User: The target is an alpha/beta-type small acid-soluble spore protein from Bacillota.

Target sequence: MARRSRRNRRTVVPQAEQVLDRYKYEVASELGLANQIQTGGWNNLTTREVGQIGGQMVKRMIQDAEQQLQGKKF

Starting binder: MSEIEKKFKENVKEIVDFLNENRGAKLDSEEIFEFAMESVEEAETPEEALESFGKILEKKYDDEIIPLLLLAFLEFLKELQEANS

A model of the two together, with the target as the first chain:
Amino acid sequence: MARRSRRNRRTVVPQAEQVLDRYKYEVASELGLANQIQTGGWNNLTTREVGQIGGQMVKRMIQDAEQQLQGKKF
Amino acid sequence: MSEIEKKFKENVKEIVDFLNENRGAKLDSEEIFEFAMESVEEAETPEEALESFGKILEKKYDDEIIPLLLLAFLEFLKELQEANS
């Protein structure tokens, strides 16, 4: 009988990556970078532009999460 | 430890292991879990906990690492909020 697989640890990371891809493109669009990414991929961006996307992603994620939670107590 | 907290701790470990193995990070999952629990303990609302944890992460870690941890923490906060409703 096959032993239980240890490779089933991918449940959280794959789901999170789908959400993060949406944030990345949404933020890139807001920064005016979406067309550069579509034509030349992520390699078409400077280090500064990549950093801008990352920082703005975190900010946007926190803003969206605050709306979802709506200030209710624990 | 509650079942919701155990699940979150396991999710943090999965994320940290992924980042360490695949992204060259040198993260300590126990340390990050403790930061998250401290943030919940200090807060009256889930938003306060999220802001506190987010600030700790921004201060200590690179932008590449933060989004995965924030999503896991948000799911944890939603589960806590639902358990108390």

Model: All structures and binding outcomes here are computed predictions, not measurements.

User: Should the binder combination N11→F, T45→I, E47→Y and I66→F be avoided?

Model: Yes, predicted binding drops. Originally, N11 meets target V12, T45 meets target G71 through K73, E47 hydrogen-bonds to the target backbone, and I66 rests on target V58. The mutant cannot be placed reliably, so the cause is unclear.

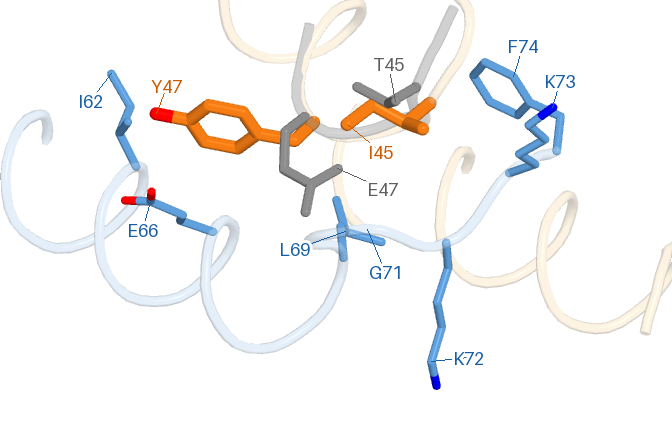
E47→Y and T45→I near target E66, L69 and K72, with old side chains gray, new ones orange and target residues blue. The close-ups each come from a single predicted structure, whose polar contacts are dashed; the description keeps to bonds found in a majority of the models.

User: True or false: E64→D with L74→K would outperform the parent sequence.

Model: True, in the prediction, and both carry forward. In helix 4, L74 lies against target A65 and L69. Lysine keeps the A65 contact and hydrogen-bonds to target Q68, plausibly suiting a partly polar site. Binder position 64 has no stable contact either way, though it may contribute.

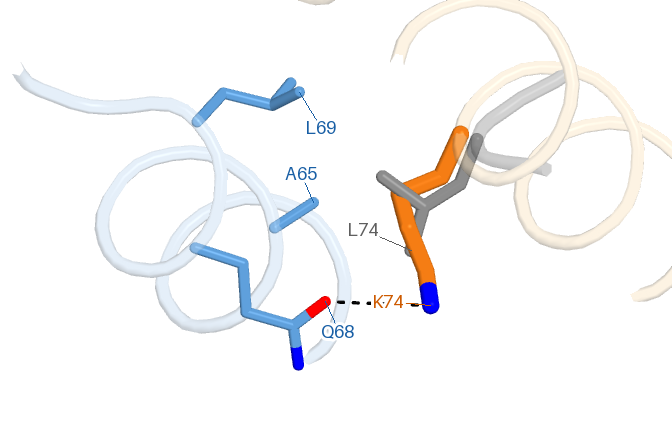
L74→K beside target A65, Q68 and L69.

User: Quick sanity check on Q81→E with N84→W: gain, loss, or wash?

Model: A large predicted loss. Late in helix 4, Q81 hydrogen-bonds to the backbone of target L69, and N84 touches target F74. The mutant has no dependable bound structure to show whether charge or bulk is responsible.

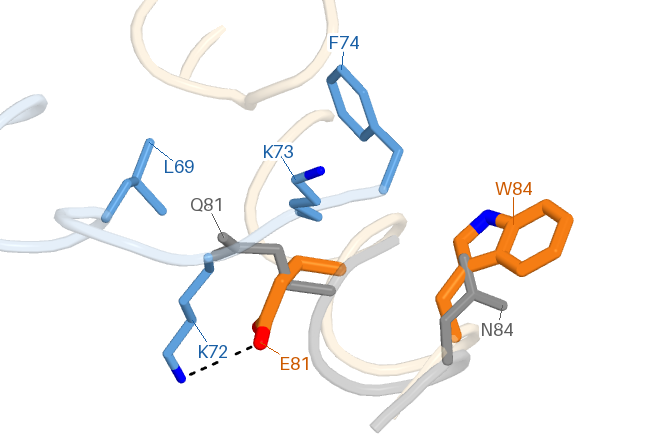
Q81→E and N84→W with target L69, K72 and F74.

User: Should Q81→A be avoided?

Model: No, it greatly boosts predicted binding and joins the parent sequence. Alanine gives up the hydrogen bond but still touches target K72, which binder P46 now reaches too. Binder E14 gains a hydrogen bond to target T11. A small side chain may let the target's tail settle better.

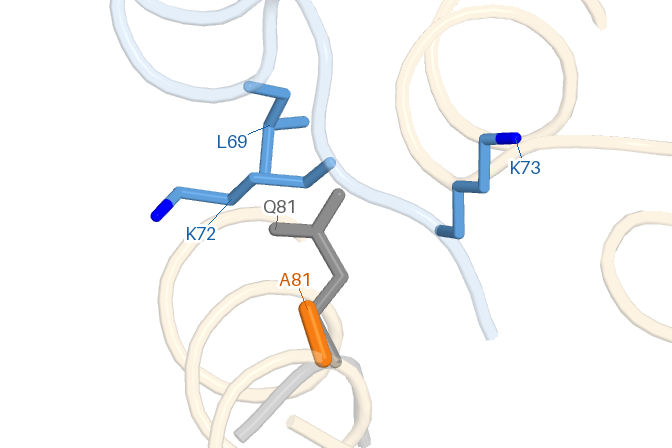
Q81→A with target L69, K72 and K73.

User: True or false: F18→W, P46→T, E47→M and G54→D together would beat the parent sequence.

Model: False, they are predicted to fall far short. W18 keeps contact with target V13, while in helix 3, T46 hydrogen-bonds to target K72, M47 adds target A65 and D54 meets target I62. However, binder L50 loses target A65 and L69, hydrophobic contacts that may matter more.

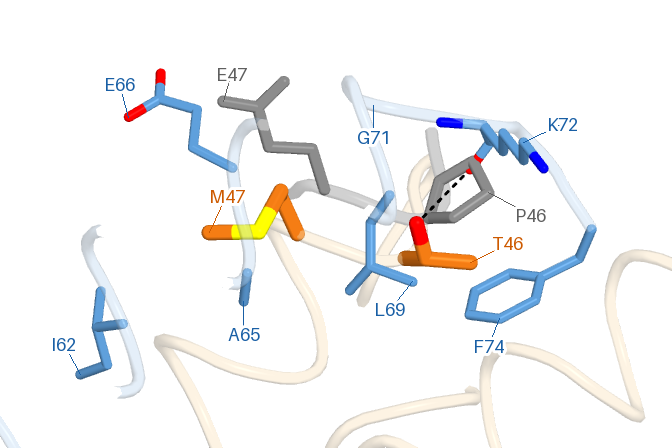
P46→T and E47→M with target A65, L69 and K72.

User: T45→R with A81→P: gain, loss, or wash?

Model: A large loss in modelled binding. Loop residue 45 only grazes the target before and after, while position 81 loosens against target K72. Proline may distort helix 4, though its effect isn't isolated.

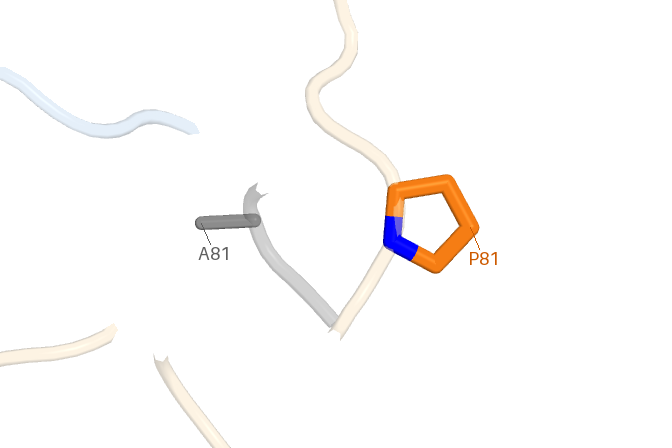
A81→P, with the old binder overlaid on the new pose and no target residue near enough to draw.

User: Should I avoid E47→Y with L71→V?

Model: Yes, expected binding drops sharply. Tyrosine reaches target I62 and A65, but binder L50 loses both. In helix 4, the shorter valine keeps target A16 and L20 while losing V19 and M61, probably leaving a hydrophobic site underfilled.

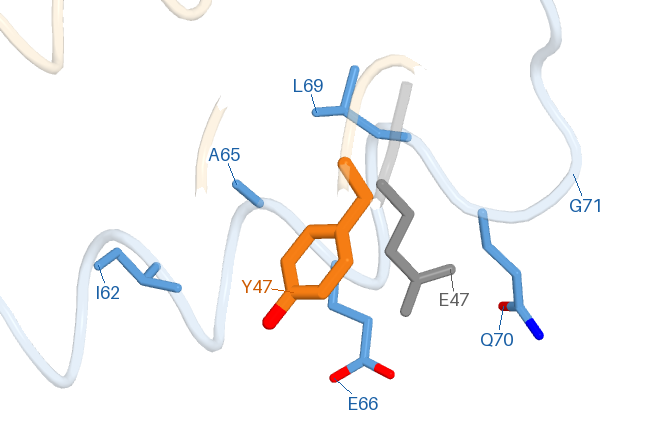
E47→Y among target I62, A65, E66 and L69.

User: True or false: P46→Y with L68→H would outperform the parent sequence.

Model: False, it is predicted to do far worse. Y46 retains proline's partners on the target's tail and adds a backbone hydrogen bond. H68 keeps target L20 and hydrogen-bonds to target E17. Yet binder E14 and D63 lose hydrogen bonds and A81 leaves target K72, suggesting a poorer overall fit.

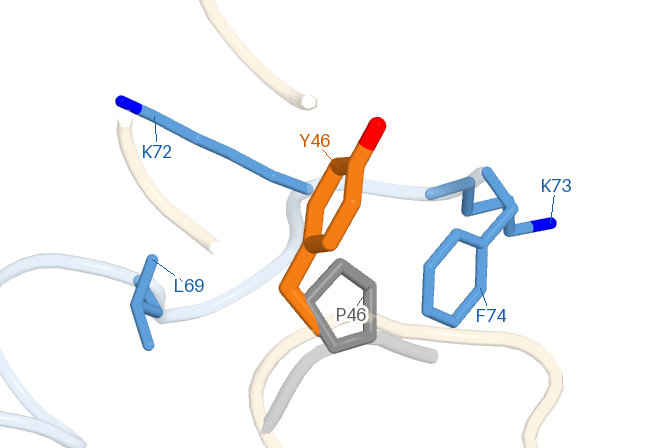
P46→Y with target L69 and K72 through F74.

User: Quick check on P46→M, P67→E, L71→I and A81→M: gain, loss, or wash?

Model: A predicted loss. I71 and M81 keep the same partners, while M46 trades target K73 for a backbone hydrogen bond to K72. E67 loses target V58 and puts a charge beside target L20, M57 and M61, which is probably costly. Binder L50 also loses hydrophobic contacts.

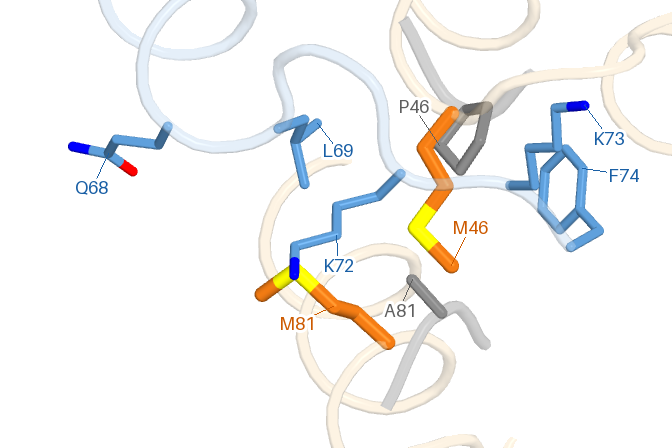
P46→M and A81→M near target L69, K72 and F74.

User: Should the set N11→Q, R23→Y, P46→S and E47→D be avoided?

Model: Yes, computed binding falls steeply. In the parent sequence, N11 touches target V12, R23 skims target E17, and P46 and E47 flank target L69. Serine and aspartate would offer that leucine less nonpolar surface, but the mutant's placement is too uncertain to confirm this.

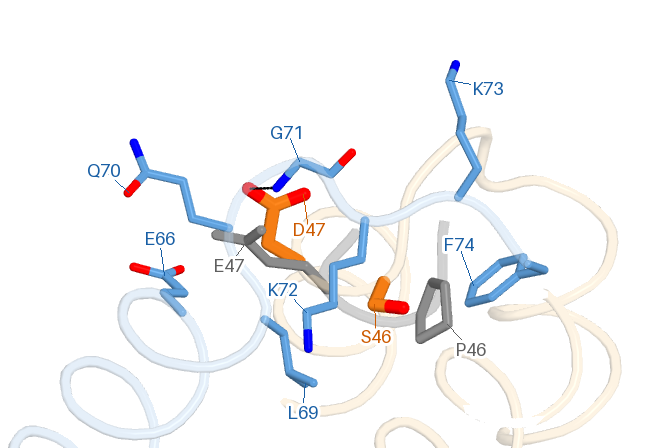
P46→S and E47→D with target E66, L69 and F74.

User: True or false: F18→Y, L70→N and L77→A would improve on the parent sequence.

Model: False, predicted binding is far weaker, and no trustworthy complex emerges. F18 normally covers target V13, L70 target M61 and I62, and L77 target L69 and F74. Making these side chains more polar or smaller probably erodes the hydrophobic interface.

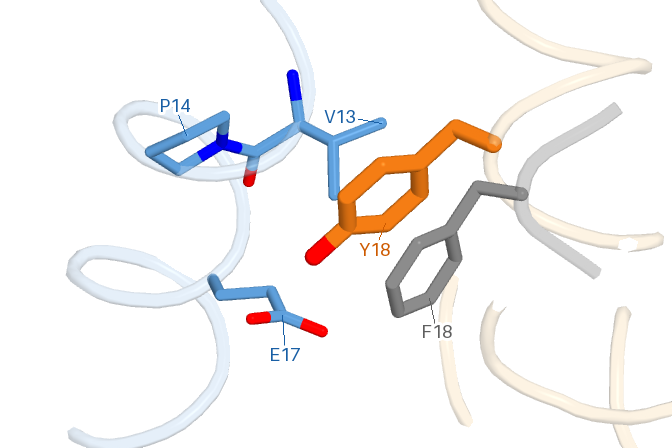
F18→Y near target V13, P14 and E17, with the mutant overlaid on the earlier design's pose.

User: N11→D alone: gain, loss, or wash?

Model: A predicted wash, so the parent sequence stays. Both similarly sized side chains meet target V12 from helix 1, and the charge seems tolerated. Binder L50 loses target I62 without evident cost.

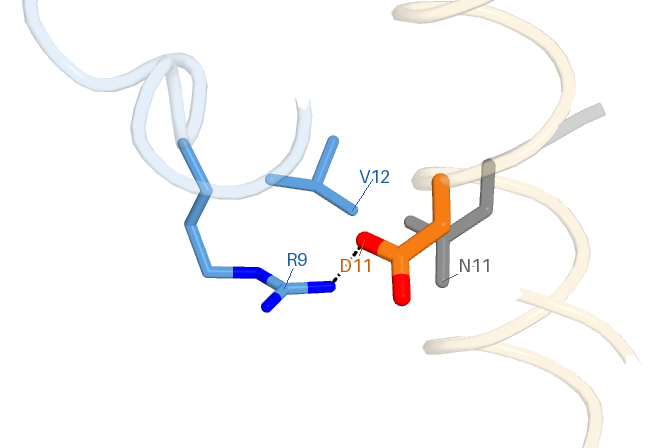
N11→D beside target R9 and V12.

User: Should I avoid combining K26→D, P67→G and L68→M?

Model: No, modelled binding improves, and all three are kept. Glycine gives up most of proline's contact with target L20, M57, V58 and M61. Position 68, however, extends from target L20 to V13, A16 and E17, so flexible methionine may compensate. Binder loop residue 26 has no lasting contact in either form.

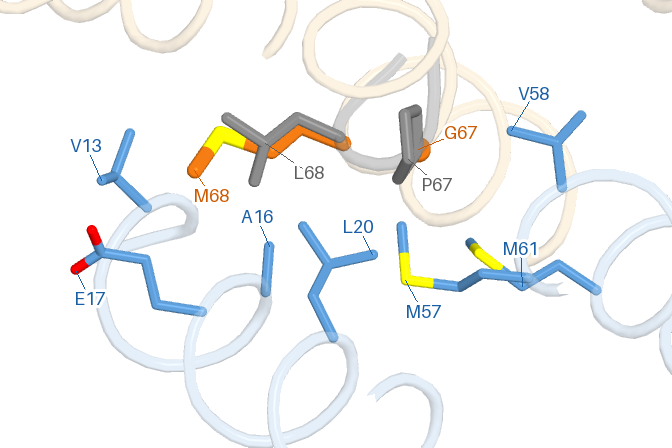
L68→M and P67→G with target V13, A16, L20 and M61.

User: True or false: S2→T, E47→V, D63→P and K78→L would outperform the parent sequence.

Model: True, by prediction, and this mutant becomes the parent sequence. V47 meets target L69 and removes a negative charge near target E66. L78 settles against target L69 and K72, where lysine made only glancing contact. P63 keeps target G54 but loses a hydrogen bond, and position 2 stays outside the interface. Binder D64 gains a salt bridge to target K24. Less repulsion and better hydrophobic cover could both help.

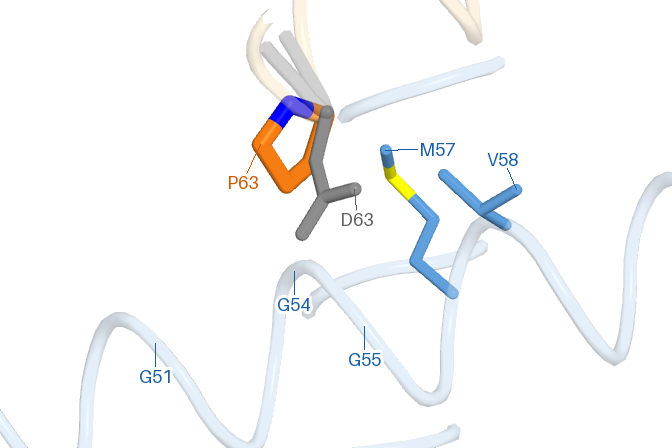
D63→P near target G54, G55 and V58.

User: Quick check on E21→Y, T45→F, L80→W and A81→F: gain, loss, or wash?

Model: A computed loss. Position 21 still has no stable partner, F45 reaches target K73, and W80 and F81 keep target F74 and K72, respectively. Binder E44 gains a salt bridge, while N84 loses target F74. These contacts don't clearly explain the decline.

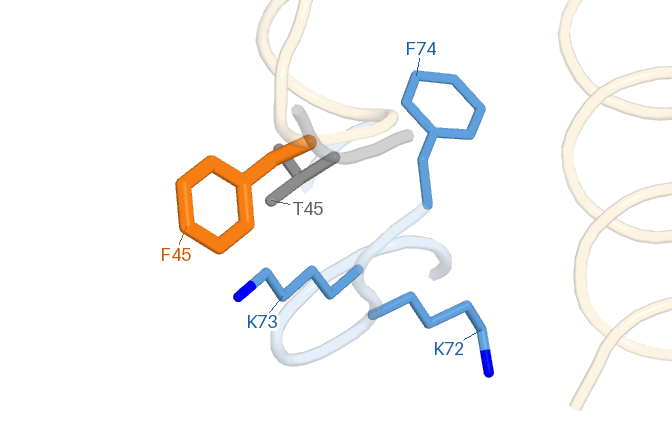
T45→F with target K72, K73 and F74.

User: Should N11→D with E58→K be avoided?

Model: Not necessarily; it is predicted to be neutral, and isn't carried forward. D11 adds a salt bridge to target R9, but position 58 in helix 3 loosens from target V58, and binder E14 loses its hydrogen bond to target V12. The changes may cancel.

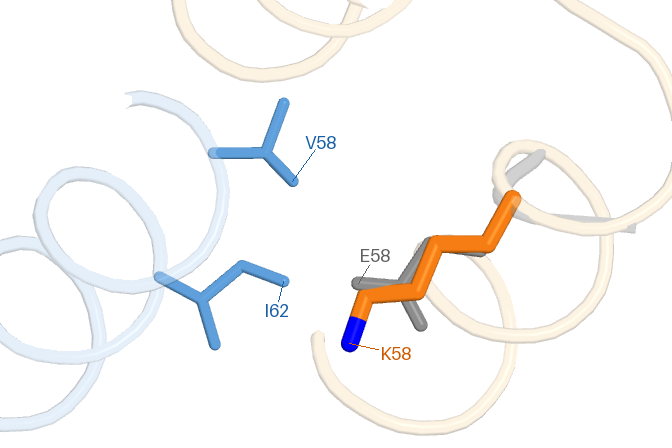
E58→K beside target V58 and I62.

User: True or false: P63→L, I66→F and G67→V would beat the parent sequence.

Model: False, predicted binding is much weaker. Early in helix 4, L63 adds target M57, F66 adds target I62, and V67 presses closer to target L20 and M61. Binder L71 loses target L20, however, so the extra bulk may shift the helix unfavorably.

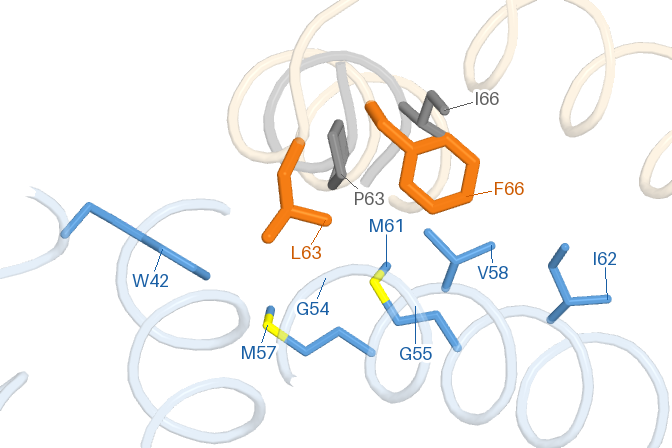
P63→L and I66→F with target G54, M57, V58 and I62.

User: Which design comes out best, and what does this target want?

Model: The best design, predicted to bind far better than the start, is: MTEIEKKFKENVKEIVDFLNENRGADLDSEEIFEFAMESVEEAETPVEALESFGKILEKKYDPDIIGMLLLAFKEFLLELAEANS

It carries S2→T, K26→D, E47→V, D63→P, E64→D, P67→G, L68→M, L74→K, K78→L and Q81→A.

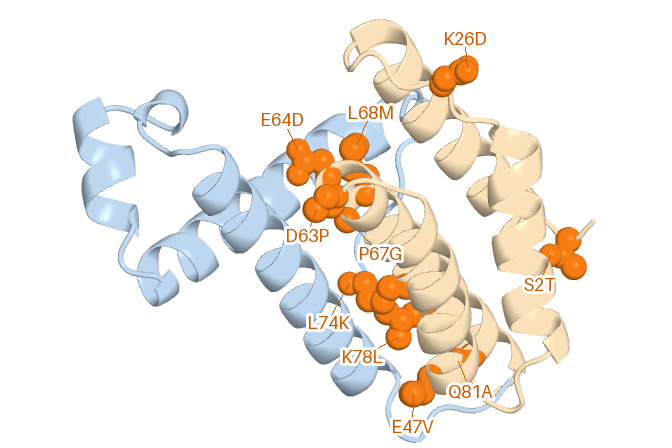
The final complex, with the target pale blue, the binder pale orange and side chains changed from the start as orange spheres.

The predictions favor a largely hydrophobic binder face. I15 and F18 cover target V12 and V13, while M68 and L71 meet the target helix around A16. L70 rests on target I62, and P46, V47, L50, L77 and L78 surround target L69. Polar partners complete it: binder E14 with the backbone of target V12, R23 with target E17, D64 with target K24, and K74 with target Q68.

Small alanine at binder position 81 is the only gain isolated by a single mutation. The combined mutants more tentatively favor keeping P46 and the leucines at 70, 71 and 77, with a compact nonpolar residue at 47. They argue against piling bulk onto positions 63, 66 and 67 or beside the target's tail, even when it adds contacts.